# A nanobody against peptidyl-prolyl cis-trans isomerase C

A phenylalanine on a loop of peptidyl-prolyl cis-trans isomerase C met all three binding loops (CDRs) of the starting nanobody. Every structure and binding effect described here came from computation, not experiment.

Target sequence: MFKTAAAVHILVKHKEQAEDIIKQLNNGANFGALAKRYSSCPSAKKGGDLGEFKRGQMVPQFDKVAFSGELLVPHLVKTKFGWHVVKVLYRT

Starting nanobody: QLQLVESGGGLVQAGGSMRLSCAASGTISTYYMGWHRQAPGKQRELVAKIWGGSTDYDDSVKGRFTISRDNTKNTVYLQMNSLKVEDTAVYYCAAGIPVANRWEYWGQGTQVTVSS

Co-folded model of the target and the binder:
Amino acid sequence: MFKTAAAVHILVKHKEQAEDIIKQLNNGANFGALAKRYSSCPSAKKGGDLGEFKRGQMVPQFDKVAFSGELLVPHLVKTKFGWHVVKVLYRT
Amino acid sequence: QLQLVESGGGLVQAGGSMRLSCAASGTISTYYMGWHRQAPGKQRELVAKIWGGSTDYDDSVKGRFTISRDNTKNTVYLQMNSLKVEDTAVYYCAAGIPVANRWEYWGQGTQVTVSS
């Protein structure tokens, strides 16, 4: 069972915004640049980088993707904060 | 590192009003902001929170307390009306990143005392 994950994310208000960001990523756009430009989270200044975190430190729907989602691909996640585009970098 | 400093607390008679302020050392527009309080002998409890224009309140303060923020001044407010003796507590301002299931930064607190 993995106890630690590392991820980057972009937080936006609307689902359509998040879906457009995923299309740009799939067309080769830089994740960090999109995070700095569009994300409403303070992590935007670090290219969306959340660093390492333990199970349960993030809200439930984010935590589920961080510990069970496919690595290195963008995921669309709805939370009470809005819509997240999440890329899980690794687990340990 | 976001630093938070509360002010505006003091002594007030029951039925009175008081406004607390929380000055932040940096931009707060991307943070999830909230007010908590801790009464003597009790656990700290969330009083009010604000994110993206949405507010939420503990049932004990609904209709009496209003959270607001001024992003140009990096300041969060708690307007407290119709104060009761049971509102007596140390009030803390808090900030969190909008993905975390906890509050990352805390002020030192300001005492509010409501006398009968």

That phenylalanine was target Phe81. Numbering ran sequentially along each chain, not by an antibody scheme, and all substitutions were in the nanobody.

## The Phe81 loop and neighboring pocket

The first mutant had asparagine in place of Thr30, glutamate in place of Tyr32 and threonine in place of Ala100. On the target, Thr30 had touched Ser40, Cys41 and Pro42, Tyr32 had touched Phe81, and Ala100 had only grazed the surface. Predicted affinity rose, making this the working design. Asn30 and Thr100 hydrogen-bonded to target Ser40 and Gln57, respectively, and Glu32 formed a salt bridge with target Lys80. Any of these could have helped.

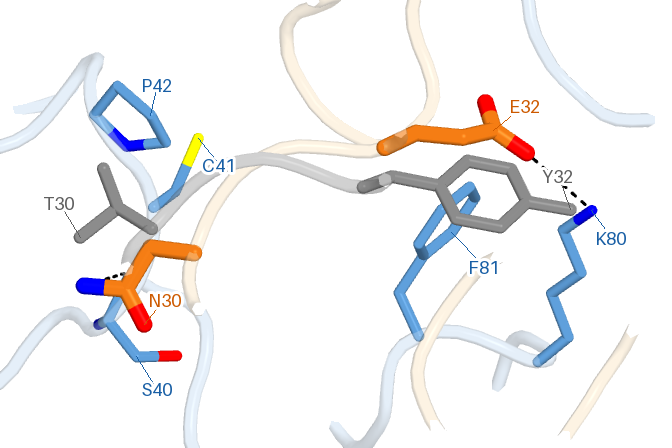
Asn30 and Glu32 near target Ser40, Lys80 and Phe81, with old side chains gray, new ones orange and target residues blue. Throughout, dashed lines are the polar contacts of just the one model drawn; the text counts only contacts that most of the models share.

Next came serine in place of Tyr31, isoleucine in place of Trp51 and leucine in place of Val99. The aromatics had touched target Pro42 and Phe81, while Val99 occupied a pocket containing target Phe62 and His84. This mutant came out far behind in the prediction, with no reliable placement. Lost aromatic surface or a crowded pocket might explain it.

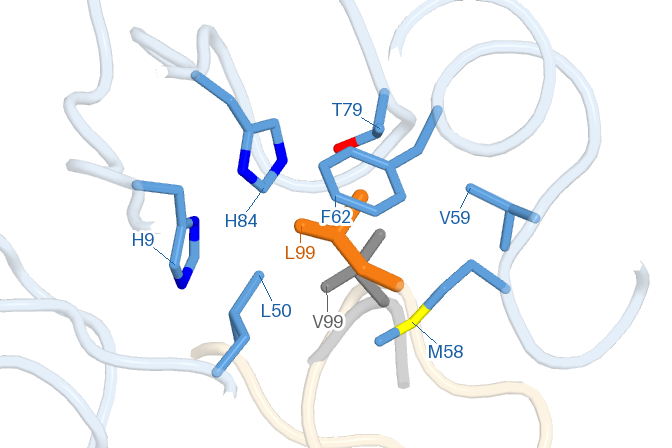
Leucine in place of Val99, among target Met58, Phe62 and His84.

Proline was tried in place of Trp103, a CDR3 residue without lasting target contact. Predicted affinity rose, and the substitution was kept. Proline made no lasting contact either, but Val99 traded packing against target Val59 and Phe81 for His9 and Leu50. Proline restricts the backbone, so it may have helped shape the loop.

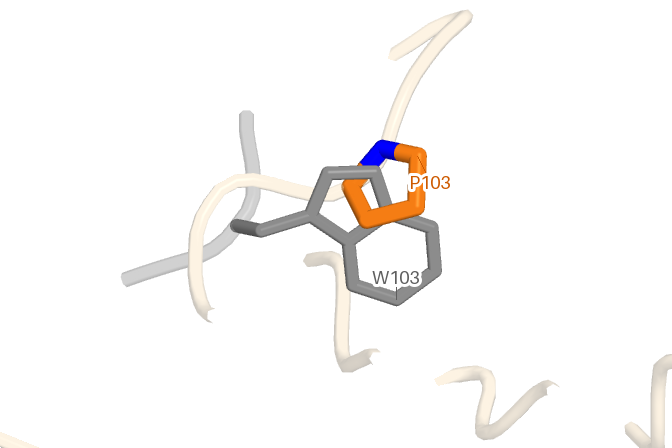
Proline in place of Trp103, with no target residue nearby.

## Around target Pro42

One mutant combined glutamine in place of Asn30, leucine in place of Glu32 and valine in place of Ile97. Their target partners had included Ser40, Lys80 and Pro42, respectively. Predicted affinity fell sharply. Gln30 and Val97 preserved the old contacts, but the salt bridge vanished and nanobody Pro98 left target Cys41 and Pro42. Either loss could have mattered.

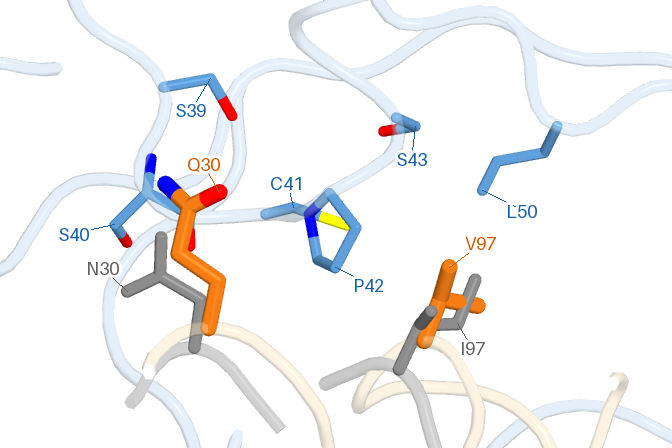
Gln30 and Val97 substitutions beside target Ser40, Cys41 and Pro42.

Arginine in place of Ile97 changed a residue lying against target Cys41 and Pro42. The prediction was about level, so isoleucine stayed. Arginine touched the same pair, perhaps because its long hydrocarbon stem could stand in for isoleucine.

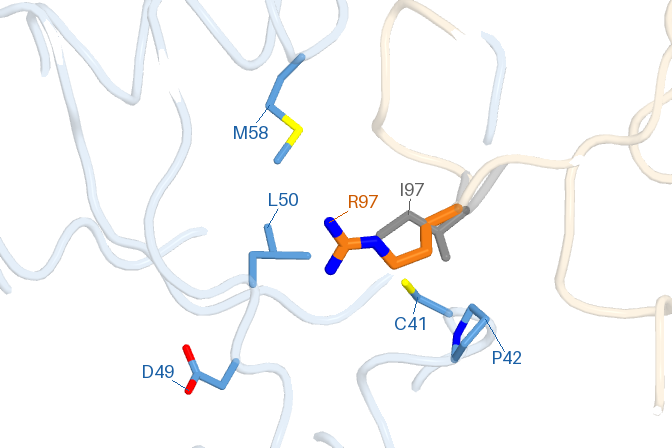
Arginine in place of Ile97, near target Cys41, Pro42 and Asp49.

## CDR3 and its CDR1 flank

Another mutant carried leucine in place of Glu32, tryptophan in place of Val99 and histidine in place of Asn101. Glu32 had paired with target Lys80, Val99 had filled the pocket, and Asn101 had hydrogen-bonded to the target backbone at Gly56 and Gln57. By the model, it was far less likely to bind. No dependable complex emerged, possibly because tryptophan was too bulky for the pocket.

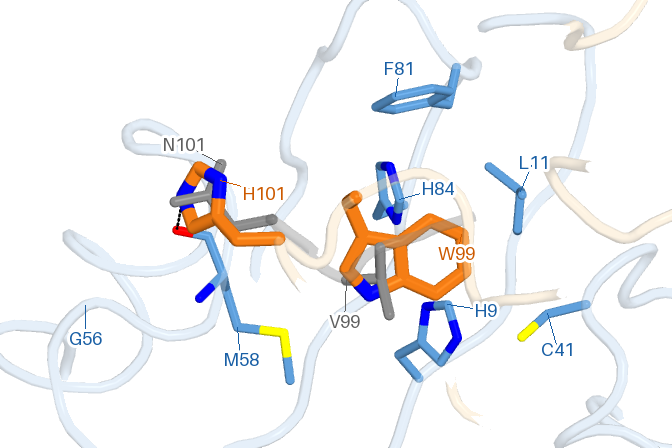
Trp99 and His101 substitutions near target His9, Gly56 and Met58.

Valine in place of Glu32 and tyrosine in place of Asn101 altered those polar positions again, alongside phenylalanine in place of Pro98, which had nestled among target Leu11, Cys41, Pro42 and Phe81. Predicted affinity fell steeply, and the binding geometry was uncertain. A large ring may not have suited proline's niche.

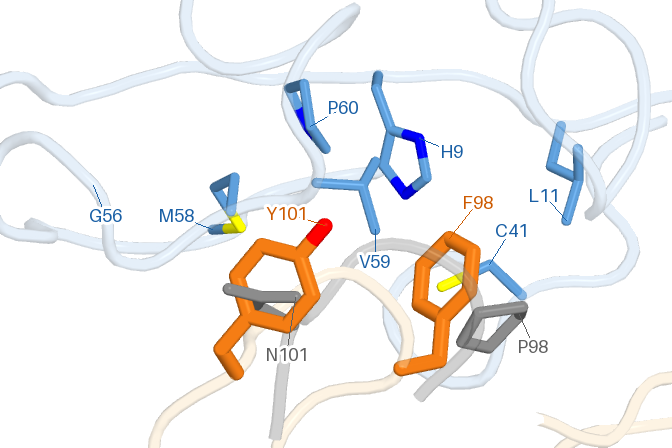
Phe98 and Tyr101 substitutions near target Leu11, Cys41 and Met58.

Leucine in place of Asn30, arginine in place of Glu32 and valine in place of Ile97 changed the partners of target Ser40, Lys80 and Pro42. The mutant came out far behind in the prediction. Leu30 lacked asparagine's hydrogen bond, Arg32 found no stable partner, and nanobody Pro98 lost much of its packing. Target Lys80 may have repelled the arginine.

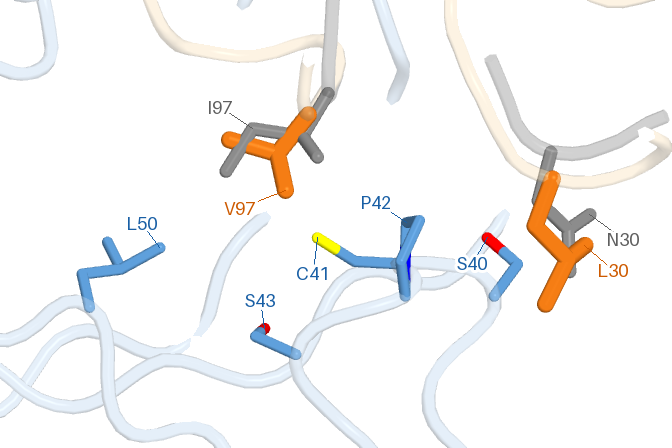
Val97 and Leu30 substitutions beside target Ser40, Cys41 and Pro42.

The next mutant had leucine in place of Glu32, the partner of target Lys80, plus lysine in place of Thr100 and phenylalanine in place of Asn101, both previously against target Met58. Predicted affinity fell. Lys100 hydrogen-bonded to the backbone of target Leu50 and Phe101 added packing, but these apparently did not offset losses that included the links to target Lys80 and Gly56.

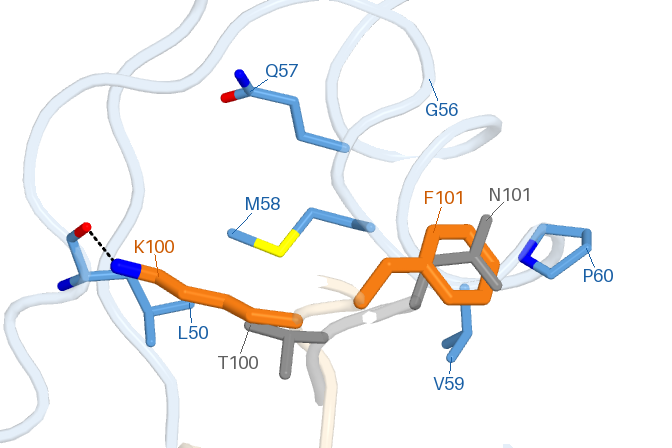
Phe101 and Lys100 substitutions near target Leu50, Gln57 and Met58.

Tyrosine alone was tried in place of Pro98, which had touched target Leu11, Cys41, Pro42 and Phe81. Binding became far less likely, by the model, and the nanobody could not be placed reliably. This isolated substitution suggested that proline's compact shape, its backbone constraint or both mattered.

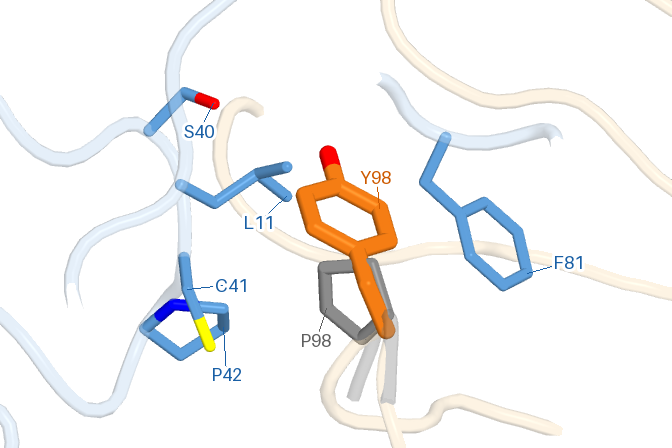
Tyrosine in place of Pro98, among target Leu11, Pro42 and Phe81.

Leucine in place of Ile97, isoleucine in place of Val99 and arginine in place of Asn101 altered residues touching target Pro42, the pocket and target Gly56, respectively. Predicted affinity fell. Most contacts survived, although Ile99 missed target Leu50, so they offered no clear explanation.

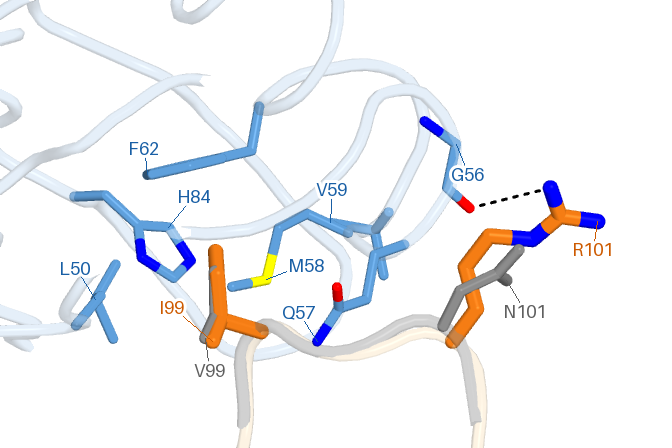
Ile99 and Arg101 substitutions near target Leu50, Gln57 and Phe62.

## Facing target Lys80

A further mutant had tyrosine in place of Glu32 and, in CDR2, aspartate in place of both Lys49 and Gly52. Glu32 had paired with target Lys80, Lys49 had sat near that same positive charge, and Gly52 had lacked a steady partner. It came out ahead in the prediction and became the working design. Tyr32 lay against target Phe81, the aspartates merely brushed target Lys80 and Lys13, and nanobody Trp51 regained target Leu11 and its hydrogen bond to Phe81. The salt bridge was thus dispensable here, perhaps because repulsion between the lysines was gone.

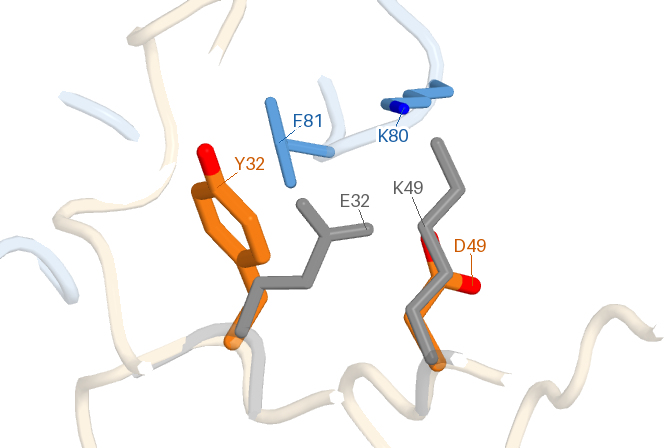
Tyr32 and Asp49 substitutions beside target Lys80 and Phe81.

Phenylalanine in place of Tyr31, arginine in place of Tyr32 and glycine in place of Asp52 followed. The old residues had touched target Pro42, Phe81 and, faintly, Lys13. Predicted affinity fell sharply. Phe31 and Arg32 retained their packing partners, but Arg32 brought positive charge near target Lys80. Repulsion plausibly contributed, even though nanobody Asp56 gained a salt bridge to that lysine.

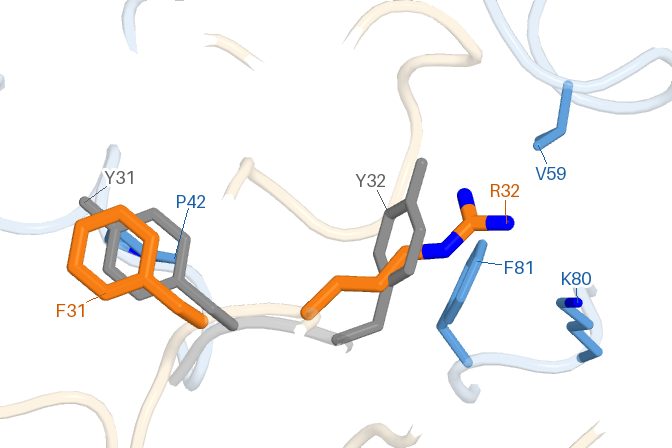
Arg32 and Phe31 substitutions near target Pro42, Lys80 and Phe81.

## The edges of the pocket

One mutant combined leucine in place of Asn30, tyrosine in place of Thr100 and serine in place of Asn101. On the target, Asn30 had touched Ser40 and Pro42, Thr100 had skimmed the Met58 loop, and Asn101 had bonded to Gly56 and Gln57. It was less likely to bind, by the model. Tyr100 rested against target Met58, but Ser101 missed Gly56, perhaps being too short, and nanobody Ile97 and Pro98 left target Cys41.

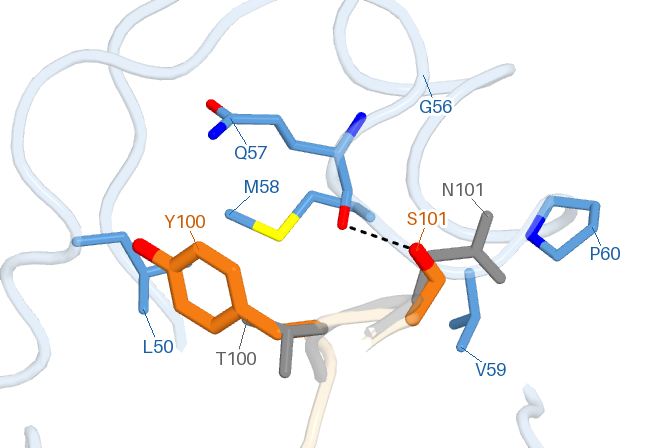
Ser101 and Tyr100 substitutions along target Gly56, Gln57 and Met58.

Next were threonine in place of Ile97, methionine in place of Pro98 and asparagine in place of Arg102. Ile97 and Pro98 had shared target Cys41 and Pro42, while Arg102 had grazed target Gln57. The mutant came out far behind in the prediction. Thr97 lost Cys41 and Met98 lost Pro42, suggesting poorer packing that a new salt bridge from nanobody Asp49 to target Lys80 could not offset.

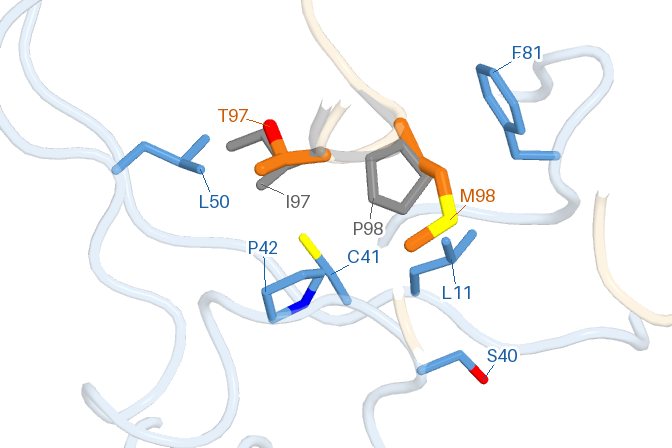
Met98 and Thr97 substitutions near target Leu11, Cys41 and Pro42.

Valine in place of Tyr32 and tyrosine in place of Trp51 changed neighbors of target Phe81, while tryptophan in place of Asn101 changed the partner of target Gly56. Predicted affinity fell. Val32 and Tyr51 still touched Phe81, and Trp101 reached target Val59 and Pro60. Losing hydrogen bonds to the Phe81 and Gly56 backbones may have outweighed gains such as Tyr51's bond to target Ser40.

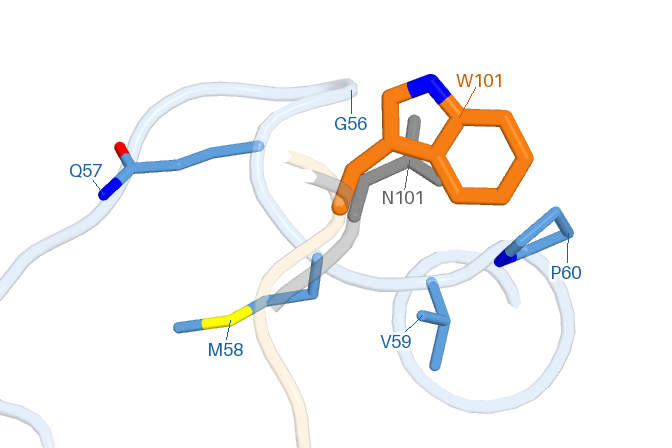
Tryptophan in place of Asn101, near target Gly56, Val59 and Pro60.

## The whole interface

The best design carried Asn30, Asp49, Asp52, Thr100 and Pro103, with the original Tyr32 restored. It came out far ahead of the start in the prediction, with a confidently modelled interface.

Final nanobody: QLQLVESGGGLVQAGGSMRLSCAASGTISNYYMGWHRQAPGKQRELVADIWDGSTDYDDSVKGRFTISRDNTKNTVYLQMNSLKVEDTAVYYCAAGIPVTNRPEYWGQGTQVTVSS

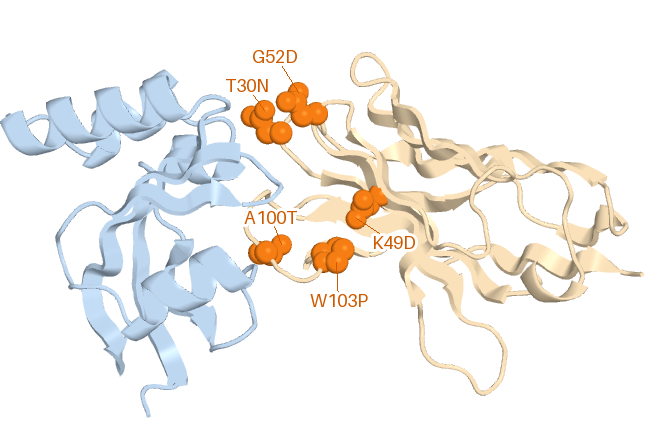
The final complex, with the target pale blue, the nanobody pale orange and substituted side chains as orange spheres.

The predictions favored a compact CDR3 core: Pro98 between target Leu11, Cys41, Pro42 and Phe81, Val99 in the pocket with a backbone bond to target Val59, and Asn101 hydrogen-bonding to target Gly56 and Gln57. Proline was preferred over tryptophan at nanobody position 103, while position 97 accepted isoleucine or arginine.

Around that core, the favored design set Asn30 and Tyr31 against target Pro42, aromatic Tyr32 and Trp51 against target Phe81, and neutral or acidic side chains near target Lys80. The predictions argued against positive charge near that lysine, larger residues at nanobody positions 98 and 99, and replacing Asn101. Of these cautions, only the one about Pro98 had support from a substitution tested alone.